# Mutating a minibinder against a lipoyl-binding domain

The target was a lipoyl-binding domain-containing protein from the Terrabacteria group.

Target sequence: MPDLEGAEEITIGAWSKKKGDHVNEGETLLEALTDKVNAEIPSPVSGVVEELLLEEGDPVSPGQPIAKVSLD

Starting binder: SNFSRVNGRPYATLLYPDSEPEDLIPVLREFIRAAENEEEPVEVTEANVKKAAFSLRLVRRKHRGDERKREAVRRAERLFAELERAVERRRRQ

Computed backbone of the complex, before any changes:
Amino acid sequence: MPDLEGAEEITIGAWSKKKGDHVNEGETLLEALTDKVNAEIPSPVSGVVEELLLEEGDPVSPGQPIAKVSLD
Amino acid sequence: SNFSRVNGRPYATLLYPDSEPEDLIPVLREFIRAAENEEEPVEVTEANVKKAAFSLRLVRRKHRGDERKREAVRRAERLFAELERAVERRRRQ
Repeated sequence: MPDLEGAEEITIGAWSKKKGDHVNEGETLLEALTDKVNAEIPSPVSGVVEELLLEEGDPVSPGQPIAKVSLD
Repeated sequence: SNFSRVNGRPYATLLYPDSEPEDLIPVLREFIRAAENEEEPVEVTEANVKKAAFSLRLVRRKHRGDERKREAVRRAERLFAELERAVERRRRQ
């Protein structure tokens, strides 16, 4: 059986925004790191970042809360 | 200042994108229900469309060509179209 587990571990590489910053829809919010690729994660909404729920270096899973944004 | 901290404006909680259609389907159903019942401010319902759109793109990309996931992906696509129509209807009132 193949060991196909490799890309499931994801970590927060860098936040591009901090609490108090405005983010536009489509603007990069963070960079996530996996074993093979880095992924820039865009904000799906425009608004003000109220809270970042993870720190750089933290593991993250799909579906996990990562930020709170008050909407424009 | 205290009024505007956490309680003064609608929020979107951003999730790391789902990449499995089976996880996205119940989210889409909840967004549709909330939009149809006007349970959330319109700005939140519009944000839900954008969040779902991004997740659906990842789902489609990850499972391109995967026959085991084909039906679930198509169901998510149909629910997303339904969500778009529900939110459009709210906007036109």

Every structure and binding verdict here came from prediction, not measurement.

## 1. L14→V

L14→V was predicted to destabilize the complex. On the binder's first strand, L14 had rested against target P44, A67 and V69 and made backbone hydrogen bonds with I66 and A67. The valine variant could not be placed reliably, suggesting that leucine's reach mattered. The starting design remained the template, the best design so far and the basis for the next mutation.

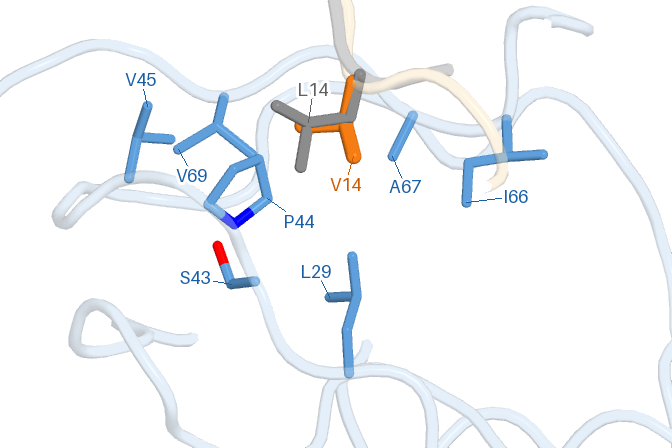
L14→V, with the old side chain gray, the new one orange, and target residues including P44, A67 and V69 blue. In every panel, a dashed line is a polar contact in that particular model; a bond that most other predictions lack is treated as absent in the text.

## 2. F54→V

For F54→V, the predicted verdict was an impaired binder. F54, on the binder's second helix, had leaned on target P42, and without it the binding position became uncertain. Aromatic rings stack well on proline, a fit that valine probably could not reproduce.

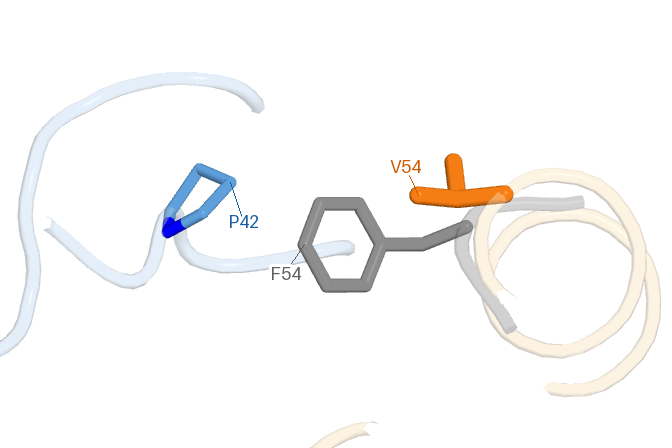
F54→V beside target P42.

## 3. R9→V

With R9→V, the binder was expected to bind less strongly. This loop arginine had only grazed target S70 and L71, yet its replacement left no dependable model of the complex. Such faint contacts did not explain the loss.

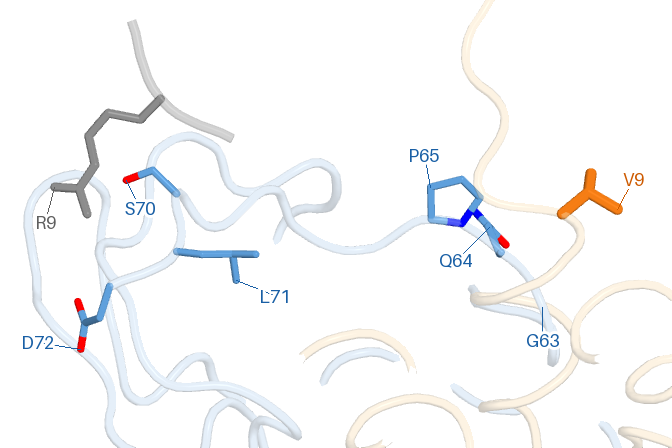
R9→V, overlaid on the earlier design's pose, near target S70, L71 and D72.

## 4. Y11→V

The computed effect of Y11→V was favorable. On the binder's first strand, tyrosine had touched target E50 and S70, whereas valine lay against K68 and S70. A compact side chain may have fitted better across this target strand. The variant became the template.

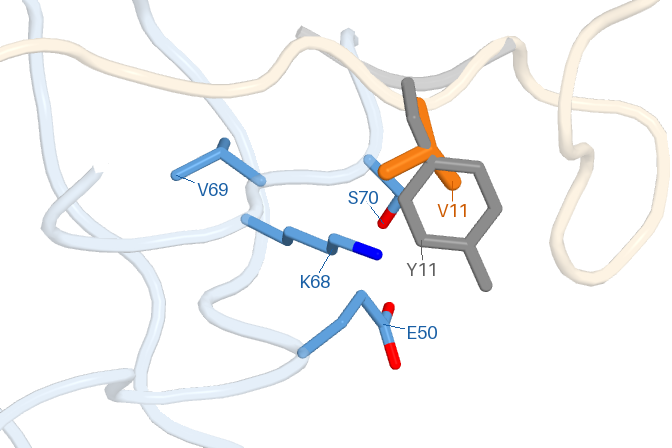
Y11→V among target E50, K68 and S70.

## 5. A12→R

Judged against the template, the A12→R variant's predicted hold was far looser. The strand residue kept its backbone hydrogen bond to target V69 and its contact with L71. However, binder A47 lost target L71, and binder K50 lost its salt bridge to target E25. Arginine's bulk may have shifted the second helix, outweighing new contacts made by binder P10 and F54.

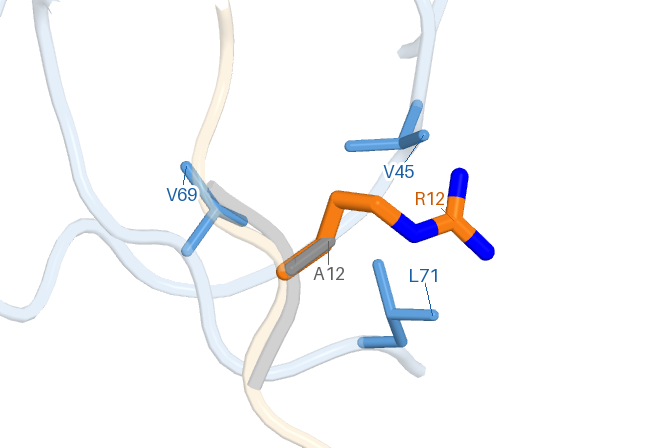
A12→R near target V45, V69 and L71.

## 6. D18→V

Following D18→V, modelled binding was much stronger. Both versions of this loop residue touched target P62, but valine offered the proline ring a nonpolar partner and probably avoided the cost of partly burying a charge. Although binder K50 lost contact with target P44, the mutation was carried forward.

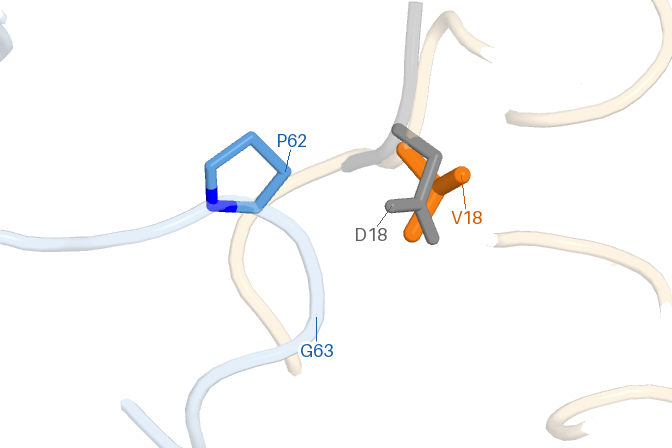
D18→V beside target P62 and G63.

## 7. L15→F

L15→F left the complex's predicted stability about the same. Either strand residue lay along target G63, Q64 and P65, so the larger ring apparently found nothing more to grip. The template kept leucine.

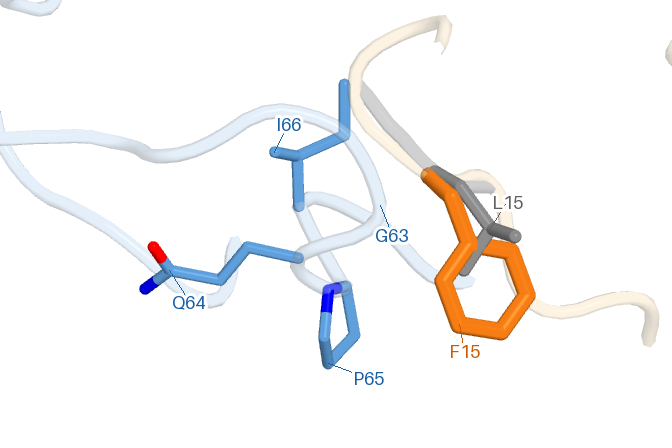
L15→F along target G63, Q64 and P65.

## 8. V11→K

V11→K gave a binder predicted to be severely impaired. Valine had sat against target K68 and S70, while the lysine variant had no convincing docked arrangement. Repulsion from target K68 was a plausible cause.

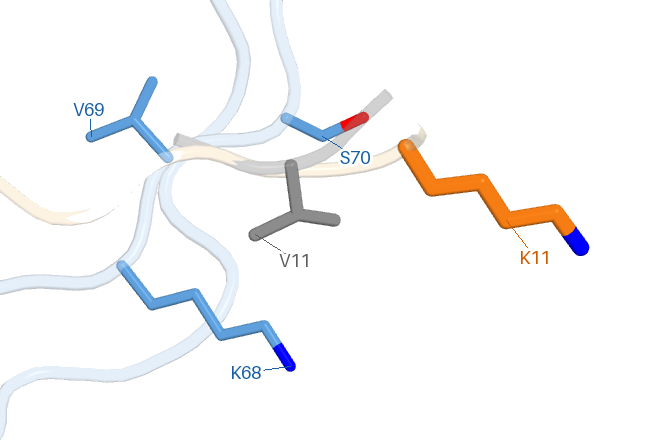
V11→K near target K68, V69 and S70.

## 9. A47→L

With A47→L, the binder was expected to bind far less strongly. On the second helix, alanine had touched target L71. Leucine reached V45 as well, and binder P10 gained packing against target L71. More contact did not mean a better fit: the helix may have needed a small residue to sit close.

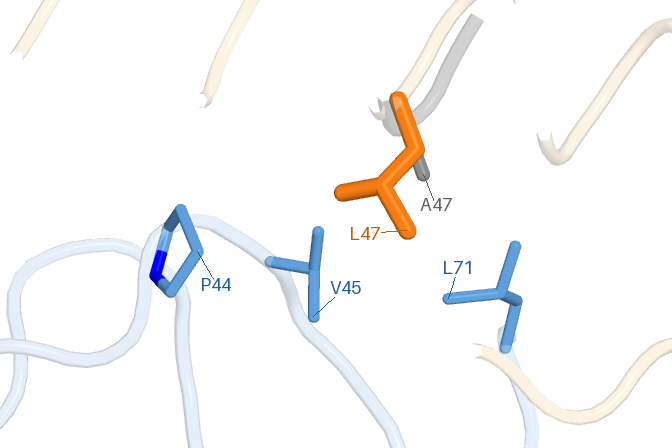
A47→L facing target P44, V45 and L71.

## 10. V11→D

The computed effect of V11→D was strongly unfavorable. Aspartate kept contact with target S70 but lost K68, despite their opposite charges, and binder R9 slipped off target S70. Together with step 8, this suggested that neither charge suited this strand position.

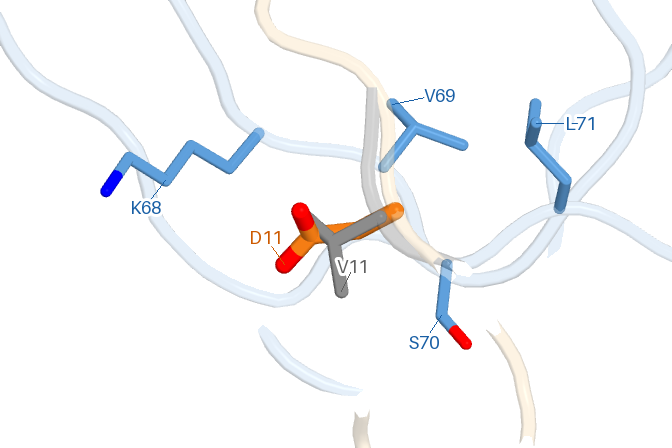
V11→D near target K68, S70 and L71.

## 11. V6→N

Compared with the template, V6→N had a looser predicted hold. The loop valine had rested against target E50, and asparagine kept that contact while adding a hydrogen bond. The new bond may not have repaid the cost of stripping water from two polar groups.

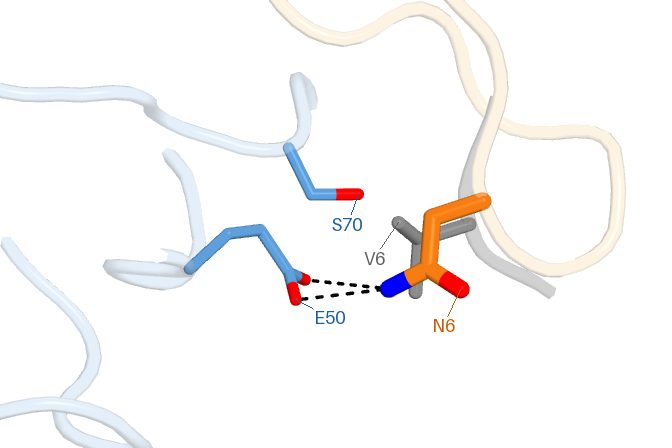
V6→N beside target E50 and S70.

## 12. V6→Y

Following V6→Y, modelled binding was weaker. Tyrosine gave up the contact with target E50 and found no lasting replacement. Both results at this position were consistent with a preference for a compact, nonpolar side chain, and valine stayed.

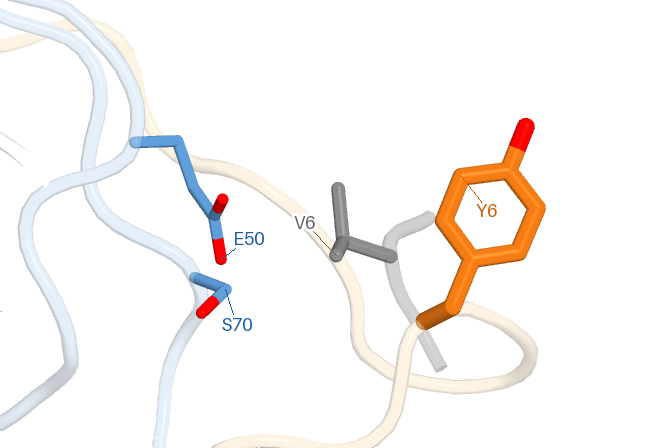
V6→Y with target E50 and S70.

## 13. K51→Q

K51→Q was predicted to stabilize the complex greatly. Like lysine, glutamine on the second helix lay against target P44. The gains appeared elsewhere: binder R9 formed a salt bridge with target D72, and binder L14 reached target V45. A neutral residue beside the proline may have let the whole binder settle more snugly. The mutation joined the template.

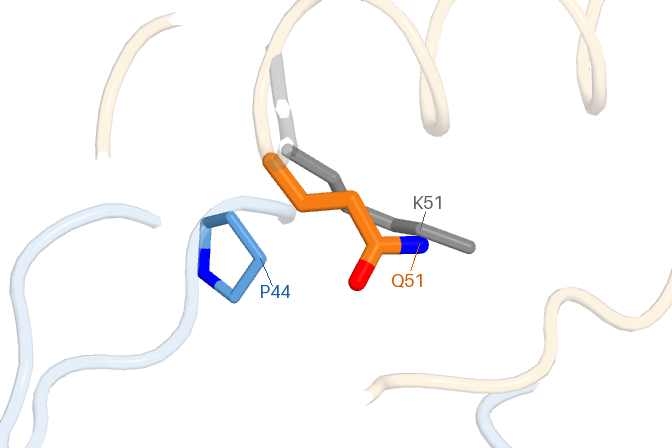
K51→Q beside target P44.

## 14. T13→R

T13→R produced an equivalent binder in the prediction. Arginine kept this strand position's contact with target P65 and also reached K68, where like charges may have offset the extra packing. Threonine was retained.

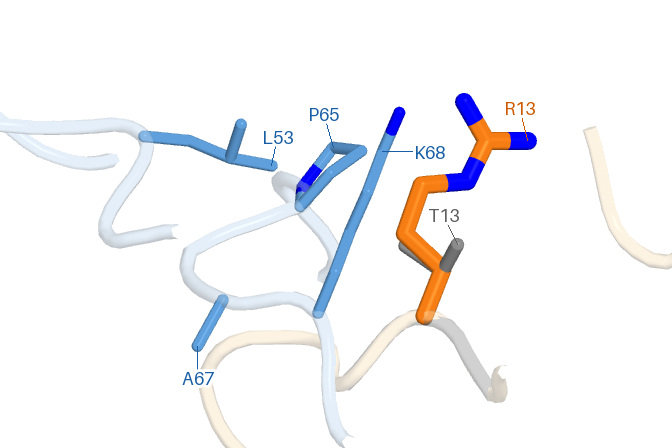
T13→R near target P65, A67 and K68.

## 15. V11→S

With V11→S, the binder was expected to bind about as strongly. Serine traded packing against target K68 and S70 for a hydrogen bond to E50. Meanwhile, binder R9 lost its contacts with target S70 and exchanged its salt bridge to D72 for a hydrogen bond to that residue's backbone. Small size and neutrality seemed to be what separated serine and valine from tyrosine, lysine and aspartate. The template kept valine.

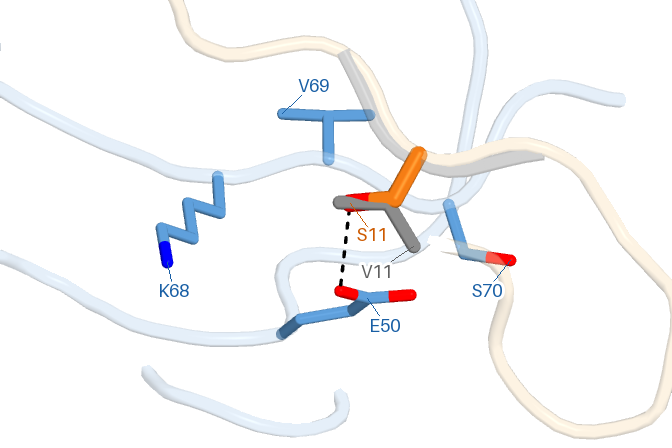
V11→S among target E50, K68 and S70.

## 16. R9→K

The computed effect of R9→K was neutral. By this step, arginine touched target V48 and S70, hydrogen-bonded to the backbone of S70 and L71, and paired with D72. Lysine only brushed the last three, so the contacts did not explain the tie. Since valine had fared worse in the starting design, length or positive charge may have mattered more than any particular bond. Arginine stayed.

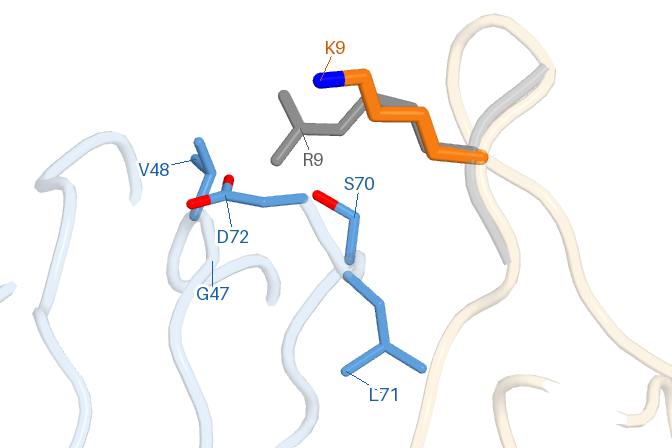
R9→K near target V48, S70, L71 and D72.

## 17. K62→L

Against the template, the K62→L variant's predicted hold was neither firmer nor looser. This second-helix lysine had formed a salt bridge with target E8 in the starting design, but had no persistent target contact in the current template. Leucine made none either and was not adopted.

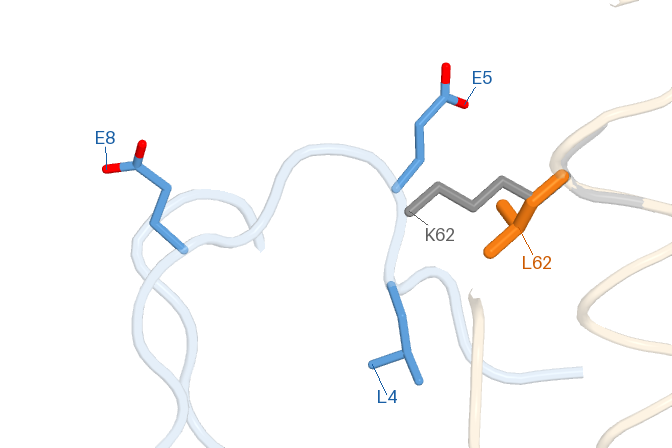
K62→L with target L4, E5 and E8.

## The best design and what the predictions favor

The best design carried Y11→V/D18→V/K51→Q. Its interface was modelled with confidence, and its predicted binding was far better than that of the start.

Final binder: SNFSRVNGRPVATLLYPVSEPEDLIPVLREFIRAAENEEEPVEVTEANVKQAAFSLRLVRRKHRGDERKREAVRRAERLFAELERAVERRRRQ

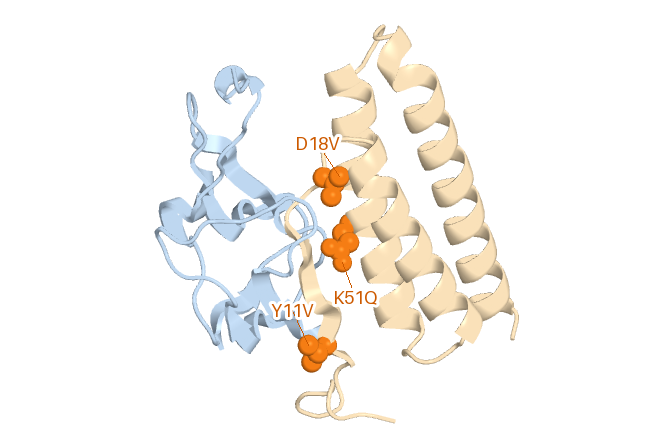
The final complex, with the target pale blue, the binder pale orange, and the Y11→V/D18→V/K51→Q side chains as orange spheres.

The predictions favored a binder strand that paired with the target's backbone, running from binder P10 at target L71, through binder A12 and L14, to binder Y16 at target G63 and Q64. Along it, they preferred alanine to arginine at 12, leucine to valine at 14, and a small, uncharged residue at 11. Binder Y16 nestled among target I10, A32, I41, V60 and P62, but was never varied. In the flanking binder loops, they favored valine at 6 against target E50, valine at 18 against target P62, and a long, positive residue at 9.

On the binder's second helix, the predictions favored small A47 against target L71, neutral Q51 against target P44, and aromatic F54 against target P42, alongside a salt bridge from binder K50 to target E25. Binder positions 13, 15 and 62 each tolerated the one substitution tried. The changes to avoid most, judging by the largest predicted losses, were added bulk at 12 or 47 and a charge of either sign at 11.